The target is a polymerase nucleotidyl transferase domain-containing protein from Bdelloidea.

Target sequence: MKNFTYENSQLSSSDIDELIQRFDKSNVVQALILMGSYARNEAGPHSDIDLVRFVIAGTKLSDDGTHLFKKKVLITICTVEPIDYEKWFTDPYEATKWIAGLRIARVLIDRENFFTDRLQRRAHNFVWDATMQLHANIEASRRMVGWCEETNKGLEGLRRNYDIGRLLNACHGLSWGLSEVIQIHRGILISSDNNFFNEIESVLDDNKRMIELRRITFGVIGSYTLRQRVIAGLHFFVLLAKQMSNVWQTTDVEIIEHTVQHINLNVPNLVSENILCE

Starting minibinder: GVVDRLIERLRRNIHGARFLELIEEKYGPEEKRRVLEELADELAAAVRRRDLDEADRIMREFVRRYGLDEALGMNVLYVIVDFLYEPIKRE

Modelled complex:
Amino acid sequence: MKNFTYENSQLSSSDIDELIQRFDKSNVVQALILMGSYARNEAGPHSDIDLVRFVIAGTKLSDDGTHLFKKKVLITICTVEPIDYEKWFTDPYEATKWIAGLRIARVLIDRENFFTDRLQRRAHNFVWDATMQLHANIEASRRMVGWCEETNKGLEGLRRNYDIGRLLNACHGLSWGLSEVIQIHRGILISSDNNFFNEIESVLDDNKRMIELRRITFGVIGSYTLRQRVIAGLHFFVLLAKQMSNVWQTTDVEIIEHTVQHINLNVPNLVSENILCE
Amino acid sequence: GVVDRLIERLRRNIHGARFLELIEEKYGPEEKRRVLEELADELAAAVRRRDLDEADRIMREFVRRYGLDEALGMNVLYVIVDFLYEPIKRE
């Protein structure tokens, strides 16, 4: 197999014209935008073309999803209508996922300045204000409760002799899941899914223990076993629950505190700074 | 009227609902309608010219004039601008 070298990760003007011709459905498309690594000028040979197509309310198009471009590059096209994109500005989780990308999105079609004058300016003017923070606290609390189940999977997996499935499920929730709790509570507008890990770590830079536990749980440092990664993740849960104790909603507090006590009773004598050894 | 439709649009949005609440708390329901009409009229003129930097300035001045939160105002601004771009709907 010859080495694949993709010397040009840019879209030519003729490439743009082809994308427009392919995905513009004349009477219903208000805008077509390029997002993702191509919009950020960070595309490499394995990067996908990420398109968002804005349509009038009630429009259904059968060509949404994944396509092949020139037999080499994948296209992902997401077709959205007003109800879909309104939540990008009002739902805390959606805002953390969408706002940064909208700010730097590249316009391919923009009828009557629909995207530029309305959505992109709205994204530029977006502020994580007190109203957004109130809703973010509710969502972060709800998600923290949801990850209590993953702590139980971790504890049961540690109790069993060799239960890779439970341990992997626990690592996912205790790494990615708890990171999303932080993302939502802190209002982190991530620039891409690929920057998620680093951008969330950057808001923890005065909490060295939490940073270390999170890194171990993700498996990005050290020579830790899967069991040791789960133990680090359980300590990450406990530390985060304590740090965010003023965030948990009244109906969620009992569940989160029970889970913390359950972890502390069942993970005996583990010092998080010294989990490098058994 | 127009102000009633704007109020309904704002009420459906979490930022809009909070914005309406704060204006009414400070000034009462009659003054709420008057100041929202003033804001909408000023923004409509800027939108017709596609002078969106002016729209930003208008909202910043409005929130300062009426002692409202600037961050909230900026989140509400483009809900109002979006409303102003829509054609007037009949029943």
């Amino acid at each position: 197999m010859k080495n694949f070298t993709y010397e040009n990760s840019q879209l030519s003007s003729s490439d743009i014209d082809e994308l427009i011709q392919r995905f513009d459905k004349s009477n219903v498309v208000q805008a077509l935008i390029l997002m993702g690594s191509y919009a950020r000028n960070e595309a490499g040979p394995h990067s996908d073309i990420d398109l968002v197509r804005f349509v009038i309310a009630g429009t259904k198009l059968s060509d949404d999803g994944t396509h092949l471009f020139k037999k080499k590059v994948l296209i992902t096209i997401c077709t959205v209508e007003p109800i879909d994109y309104e939540k990008w500005f009002t739902d805390p989780y959606e805002a953390t996922k969408w706002i940064a990308g909208l700010r730097i999105a590249r316009v391919l079609i923009d009828r009557e300045n629909f995207f530029t004058d309305r959505l992109q300016r709205r994204a530029h003017n977006f502020v994580w204000d007190a109203t957004m923070q109130l809703h973010a606290n509710i969502e972060a609390s709800r998600r923290m409760v949801g990850w209590c189940e993953e702590t139980n999977k971790g504890l049961e997996g540690l109790r069993r002799n060799y239960d890779i499935g439970r341990l992997l499920n626990a690592c996912h929730g205790l790494s990615w899941g708890l990171s999303e709790v932080i993302q939502i509570h802190r209002g982190i507008l991530i620039s891409s899914d690929n920057n998620f890990f680093n951008e969330i770590e950057s808001v923890l830079d005065d909490n060295k223990r939490m940073i270390e536990l999170r890194r171990i749980t993700f498996g990005v440092i050290g020579s830790y076993t899967l069991r040791q990664r789960v133990i680090a993740g359980l300590h990450f849960f406990v530390l985060l629950a304590k740090q965010m104790s003023n965030v948990w909603q009244t109906t969620d507090v009992e569940i989160i505190e029970h889970t913390v006590q359950h972890i502390n009773l069942n993970v005996p004598n583990l010092v998080s700074e010294n989990i490098l050894c058994e | 009227g127009v102000v009633d439709r704007l109020i309904e649009r704002l009420r459906r949005n979490i930022h809009g609902a909070r914005f309406l609440e704060l204006i009414e708390e400070k000034y009462g329901p009659e003054e709420k309608r008057r100041v929202l009409e003033e804001l909408a009229d000023e923004l409509a003129a800027a939108v017709r010219r596609r002078d969106l930097d002016e729209a930003d300035r208008i909202m910043r001045e409005f929130v300062r004039r009426y002692g409202l939160d600037e961050a909230l105002g900026m989140n509400v601004l483009y809900v109002i601008v979006d409303f102003l771009y829509e054609p007037i709907k009949r029943e």

Everything said here about structure and binding comes from computational prediction, not measurement.

## Variant 1

The binder changes D to E at position 41 and D to S at position 69. D41, in helix 3, has no steady target contact, while the loop residue D69 sits near the target's like-charged D129. The variant is predicted to bind much more weakly and has no reliable pose. Removing a repulsion would ordinarily be favorable, so the contacts leave this unexplained. The starting sequence remains the working design.

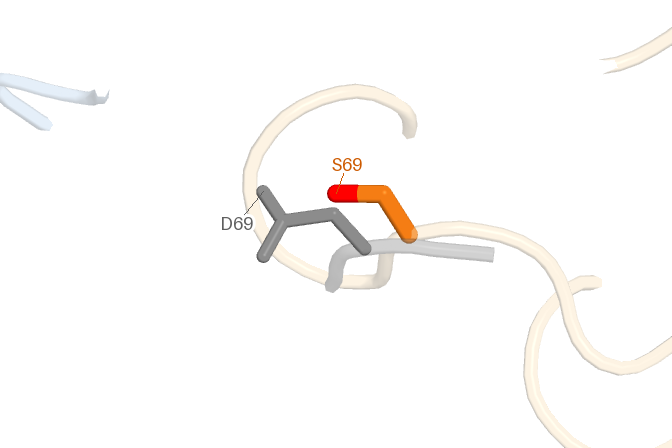
D to S at position 69, overlaid on the working design's pose with no target residue close enough to draw; close-ups show old side chains gray, new ones orange and target residues blue. Here and below, any dashes link polar atoms that lie close in one sampled model; the discussion ignores those that don't recur across predictions.

## Variant 2

The changes are H to F at position 15 and A to M at position 55. H15, in helix 2, rests against the target's T131, and A55, in helix 4, makes no lasting contact. Together they are expected to hurt badly. No dependable pose emerges to show whether either larger side chain is responsible.

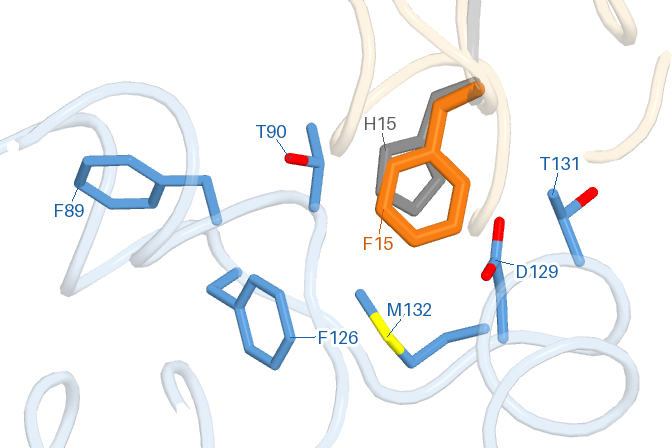
H to F at position 15, overlaid on the working pose near target F126, D129, T131 and M132.

## Variant 3

Helix 3 takes K to M at position 32 and D to E at position 41, neither in steady contact with the target. Predicted binding is far weaker, and the binder's placement is uncertain. Both variants carrying E41 have fared poorly, perhaps through an effect on the binder's fold, though neither isolates it.

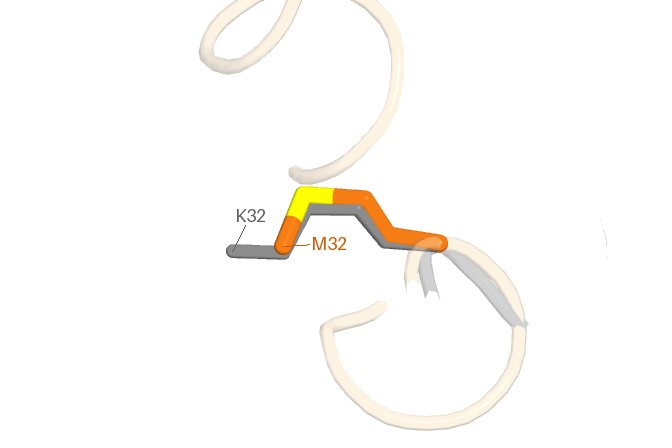
K to M at position 32, overlaid on the working pose, with no target residue within drawing range.

## Variant 4

This variant combines D to S at position 53, N to L at 75, Y to F at 78 and Y to N at 85. D53 forms a salt bridge with the target's R121. In helix 5, N75 hydrogen-bonds to target D129 and the V127 backbone, Y78 hydrogen-bonds to R121 while lying against R121, R122 and N125, and Y85 leans on R118.

The set is expected to hurt severely, leaving no credible pose. Leucine and phenylalanine lack the old hydrogen-bonding groups and serine has no charge, so the loss of several polar links is a plausible cause.

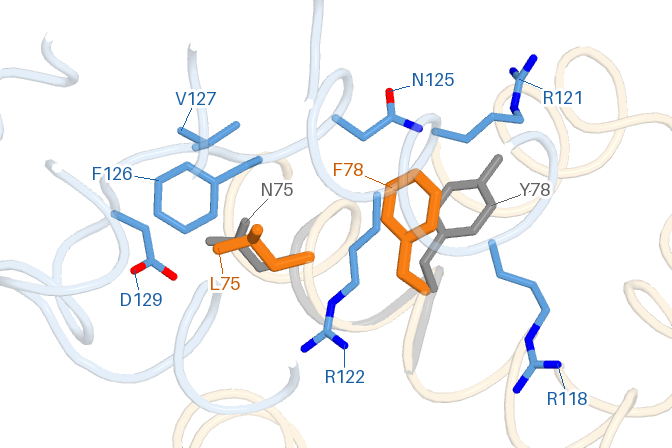
Y to F at position 78 and N to L at 75, overlaid on the working pose near target R121, R122, V127 and D129.

## Variant 5

H to F at position 15, beside the target's T131, is paired with L to I at position 68, a loop site without steady target contact. The model predicts much weaker binding.

F15 reaches target D129 and M132 as well as T131, but the pose shifts. The binder's D56 and M74 lose their hold on N125, and N75 loses its hydrogen bond to D129. These losses may outweigh the local gain.

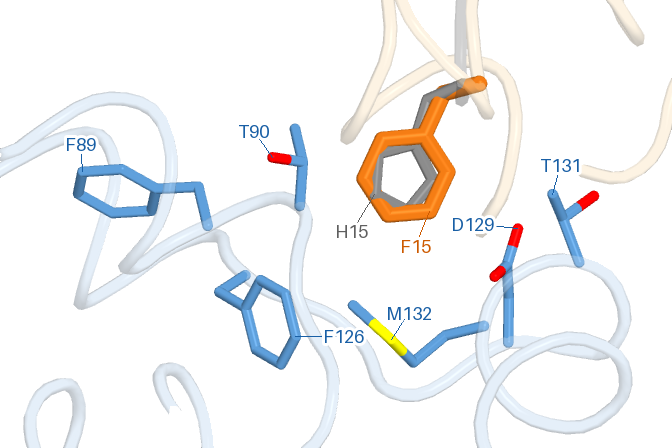
H to F at position 15, with target F126, D129, T131 and M132.

## Variant 6

Here the changes are H to W at position 15, L to E at 52, D to N at 56 and Y to Q at 85. On the target, H15 touches T131, L52 lies against D117 and R121, D56 pairs with R121 and hydrogen-bonds to N125, and Y85 covers R118.

A steep fall in affinity is predicted, with no trustworthy pose. N56 cannot form a salt bridge, and E52 would put an acid beside the target's D117. Either could contribute.

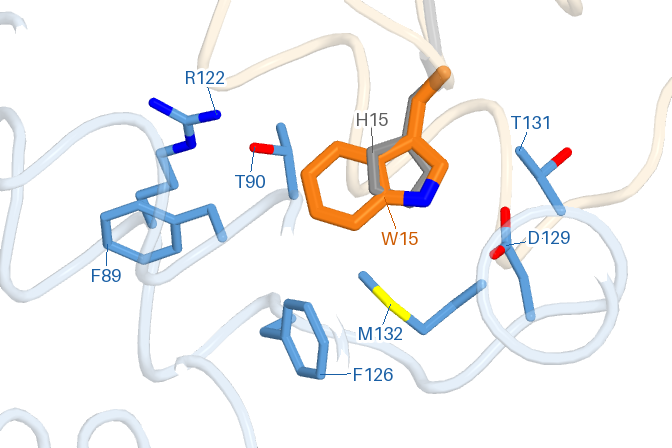
H to W at position 15, overlaid on the working pose near target F126, T131 and M132.

## Variant 7

The binder takes L to R at position 52 and Y to K at position 85. L52 contacts target D117 and R121, and Y85 contacts R118. This pair is expected to hurt greatly, and the pose is unresolved. Both changes bring positive charge toward arginines in place of neutral packing surface, making repulsion a likely factor.

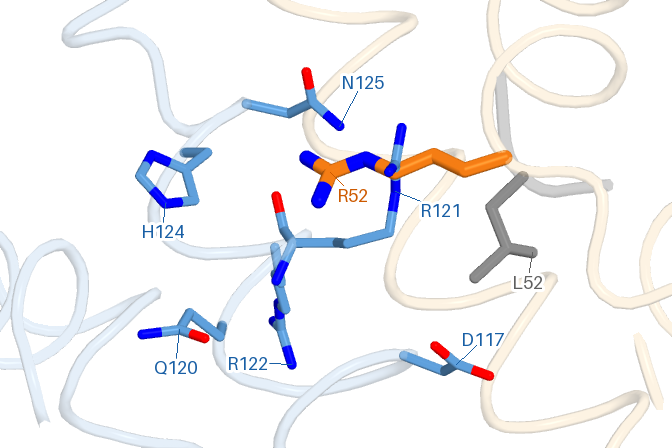
L to R at position 52, overlaid on the working pose near target D117 and R121.

## Variant 8

The changes are L to F at position 52, A to M at 71, M to L at 74 and D to S at 82. L52 touches target D117 and R121, A71 touches V127, M74 touches N125, and D82 forms a salt bridge with R118.

The variant is predicted to bind far more weakly, without a convincing pose. Larger side chains may crowd positions 52 and 71, and S82 gives up a charge pair, but these effects cannot be separated.

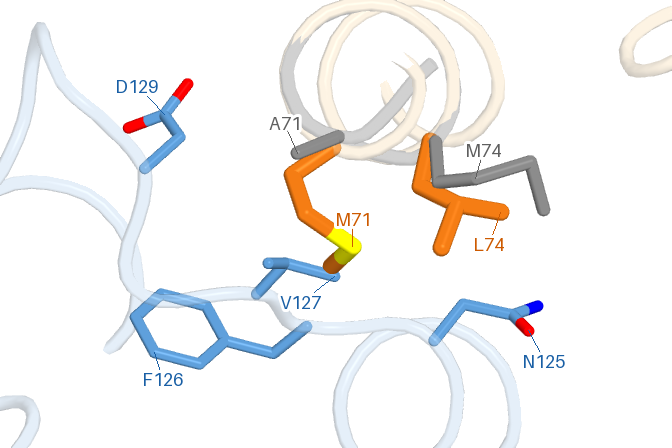
A to M at position 71 and M to L at 74, overlaid on the working pose near target N125 and V127.

## Variant 9

Helix 4 receives D to E at positions 53 and 56. Both aspartates form salt bridges with the target's R121, and D56 also hydrogen-bonds to N125. Lengthening them is expected to hurt.

E56 keeps both interactions, whereas E53 only grazes R121. With charge unchanged, the likely explanation is geometry: an extra methylene can carry a carboxylate out of pairing position.

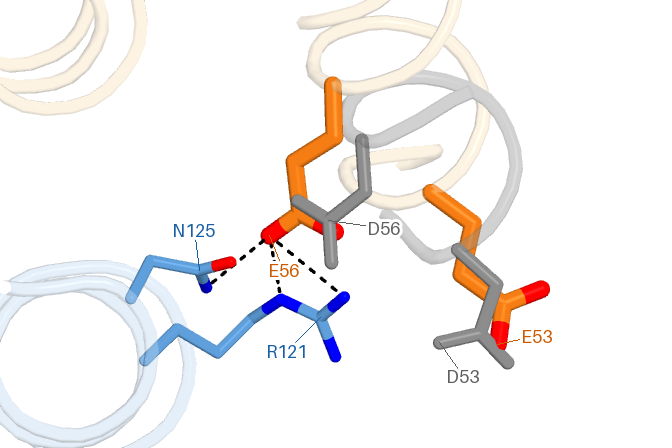
D to E at positions 53 and 56, with target R121 and N125.

## Variant 10

This variant joins H to F at position 15, E to R at 37, D to E at 41 and D to E at 56. H15 contacts target T131, D56 engages R121 and N125, and the two helix 3 residues have no regular target partner. Binding is predicted to weaken sharply, and no firm pose is found. E41 again accompanies a poor result, but the cause remains open.

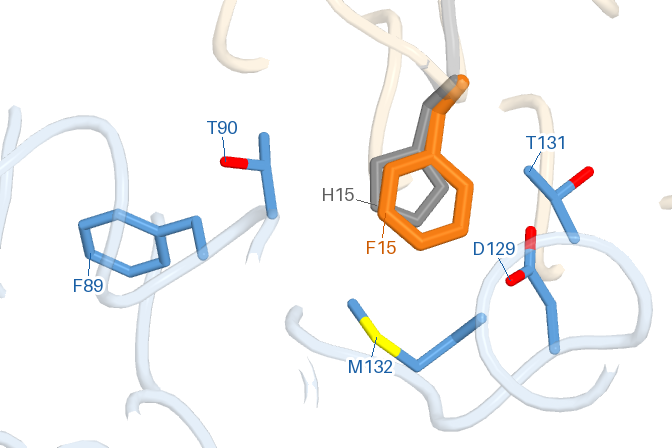
H to F at position 15, overlaid on the working pose near target D129, T131 and M132.

## Variant 11

The changes are N to D at position 13, H to R at 15, M to K at 74 and N to V at 75. N13 hydrogen-bonds to the target's E86, H15 touches T131, M74 touches N125, and N75 bonds to V127 and D129.

They are expected to hurt considerably, and the pose is unreliable. D13 would face another acid, and the V75 side chain cannot hydrogen-bond, so two polar anchors are probably compromised.

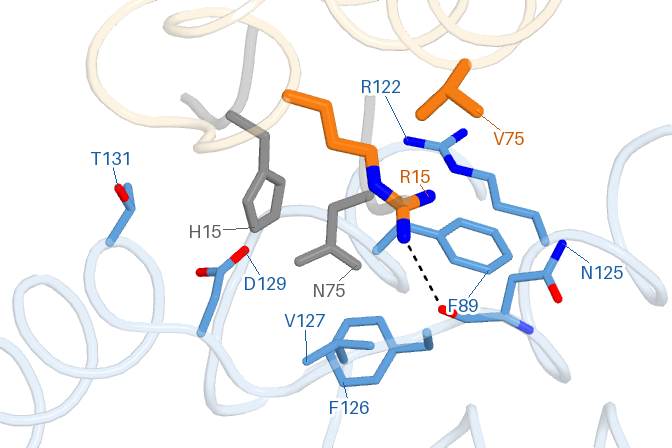
H to R at position 15 and N to V at 75, with target V127, D129 and T131.

## Variant 12

H to F at position 15 comes with R to K at position 60. H15 rests on the target's T131, and R60, in helix 4, just brushes N125. The variant is predicted to bind more tightly and becomes the working design, carrying both changes forward.

F15 nestles against target F126, D129, T131 and M132. K60 has no steady contact, and the binder's N75 loses its bond to D129. The nonpolar ring plausibly suits the nearby phenylalanine and methionine better than histidine does. Yet F15 also appears in variants 2, 5 and 10, so any benefit seems to depend on its companions, and it cannot take sole credit.

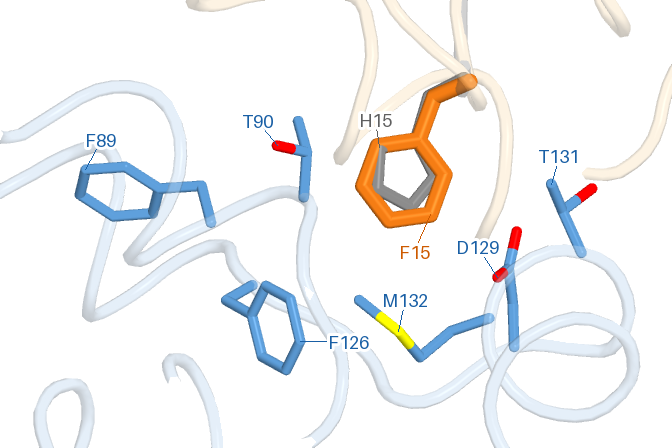
H to F at position 15, with target F126, D129, T131 and M132.

## Variant 13

The changes are L to I at positions 36 and 68, in helix 3 and a loop, neither steadily touching the target. Against the new working design, predicted binding is much weaker.

The isoleucines make no lasting contact either. Elsewhere, the binder's Y78 gains a hydrogen bond to target N125, but M74 loses contact with N125 and N75 stops packing against V127. As in variant 5, I68 accompanies a loosened M74 contact, suggesting that branching near the backbone may disturb the adjoining helix 5.

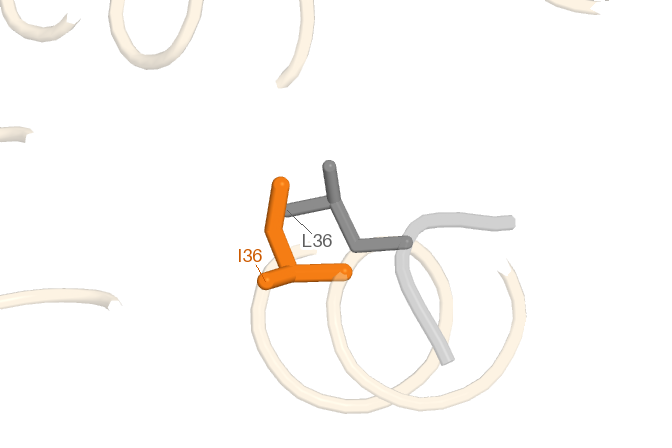
L to I at position 36, with no target residue near enough to show.

## Variant 14

This variant makes N to Q at position 13, D to N at 53, L to W at 72 and Y to V at 78. N13 bonds to target E86, D53 pairs with R121, L72 skims D129 and T131, and Y78 lies across R121 and R122.

The combination is expected to hurt heavily and yields no secure pose. Likely costs include the lost charge at 53 and valine's inability to span the arginines as a ring does.

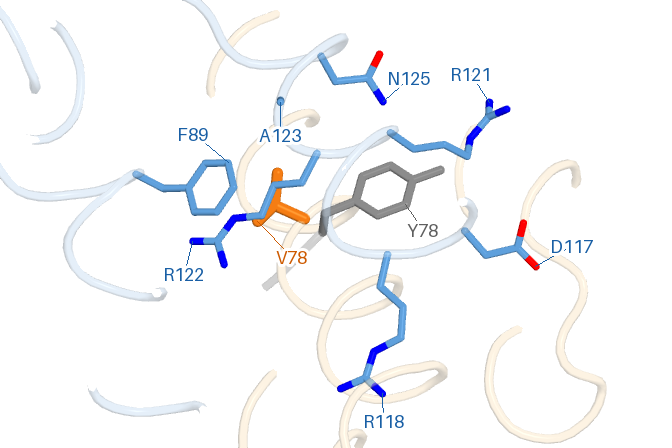
Y to V at position 78, overlaid on the working pose near target R118, R121 and R122.

## Variant 15

The binder takes L to E at position 52, D to S at 56, Y to K at 85 and K to S at 89. L52 contacts target D117 and R121, D56 engages R121 and N125, Y85 rests on R118, and K89 sits near that like-charged arginine.

Far weaker binding is predicted, with no clear placement. S89 removes one possible repulsion, but E52 and K85 may each introduce another, while S56 forfeits a salt bridge.

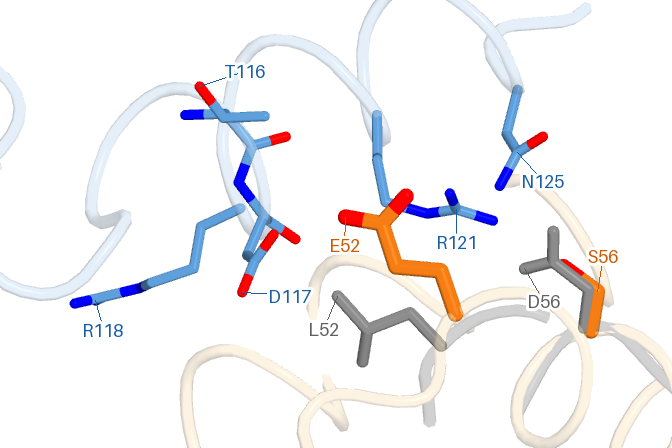
L to E at position 52 and D to S at 56, overlaid on the working pose near target D117, R121 and N125.

## Variant 16

The changes are I to F at position 14, R to Q at 18, A to R at 71 and K to A at 89. I14 fits against target T90, T131, M132 and H135, R18 grazes T131, A71 touches V127, and K89 lies near R118.

They are expected to hurt substantially, and no dependable pose results. Extra bulk at 14 or 71 may overfill a close fit, though neither is tested alone.

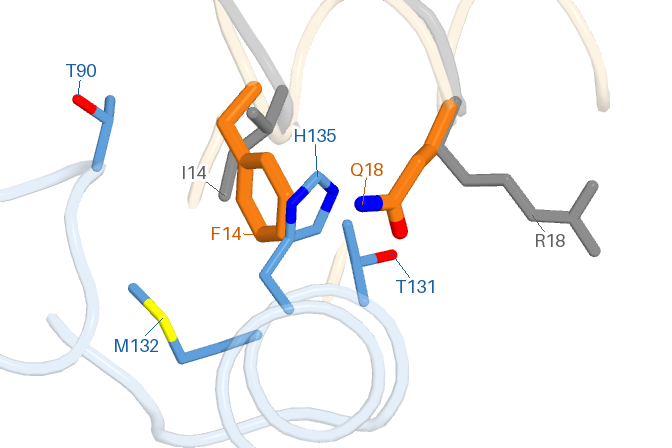
I to F at position 14 and R to Q at 18, overlaid on the working pose near target T90, T131, M132 and H135.

## Variant 17

Helices 2 through 5 each take a change: I to L at position 23, V to A at 35, A to M at 55 and P to V at 87. None of these residues steadily contacts the target. The set is expected to help, and all four join the working design.

The new residues also lack steady contacts, so direct recognition does not explain the gain. Leucine and alanine favor helices more than isoleucine and valine do, and replacing proline restores a backbone hydrogen-bond donor, so a better-formed scaffold is one possibility.

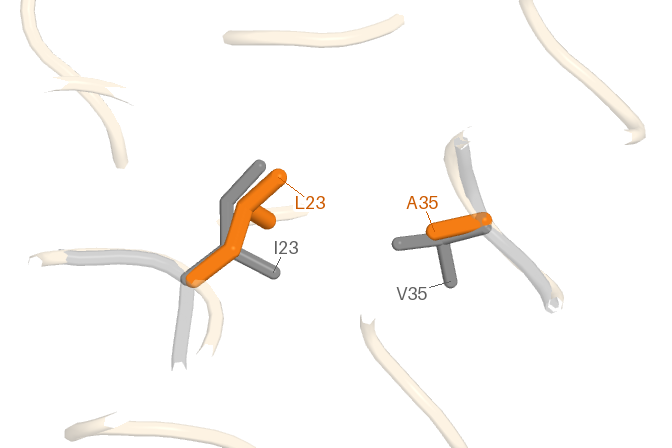
I to L at position 23 and V to A at 35, with no target residue close enough to draw.

## What the predictions favor

Variant 17 is the best design overall. It carries F15, L23, A35, M55, K60 and V87, has a confidently modelled interface, and is predicted to bind far more tightly than the start.

Final sequence: GVVDRLIERLRRNIFGARFLELLEEKYGPEEKRRALEELADELAAAVRRRDLDEMDRIMKEFVRRYGLDEALGMNVLYVIVDFLYEVIKRE

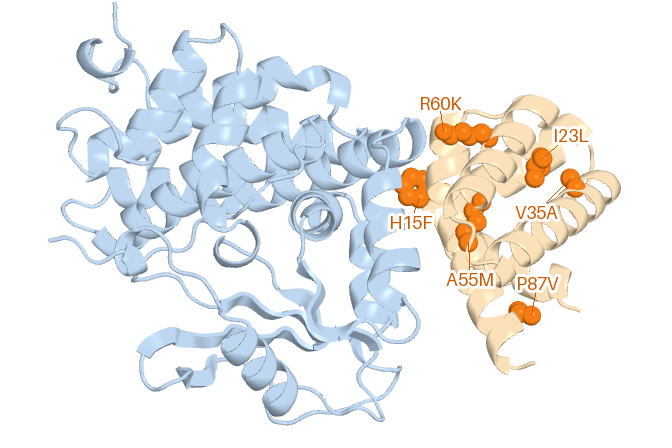
The final complex, with the target pale blue, the binder pale orange and side chains that differ from the start as orange spheres.

Against the target's arginine-rich helix, the predictions favor acids and neutral packing surfaces. The binder's short D53 and D56 pair with R121, and D82 pairs with R118 and R122. L52 and the aromatic Y78 and Y85 lie against the arginines, while the basic R50 and K89 pair with target D117 and E112.

Beside this, the target patch around T131 and M132 takes the binder's nonpolar I14 and F15. A small A71 meets V127, M74 meets N125, and the amides N13 and N75 hydrogen-bond to E86 and the V127 backbone.

The predictions discourage lengthening the acids at 53 and 56 together, stripping polar anchors, placing like charges face to face and adding bulk at 14 or 71. E41 and I68 also warrant caution despite lying outside the interface. Because every variant combines changes, these preferences are inferred rather than established position by position.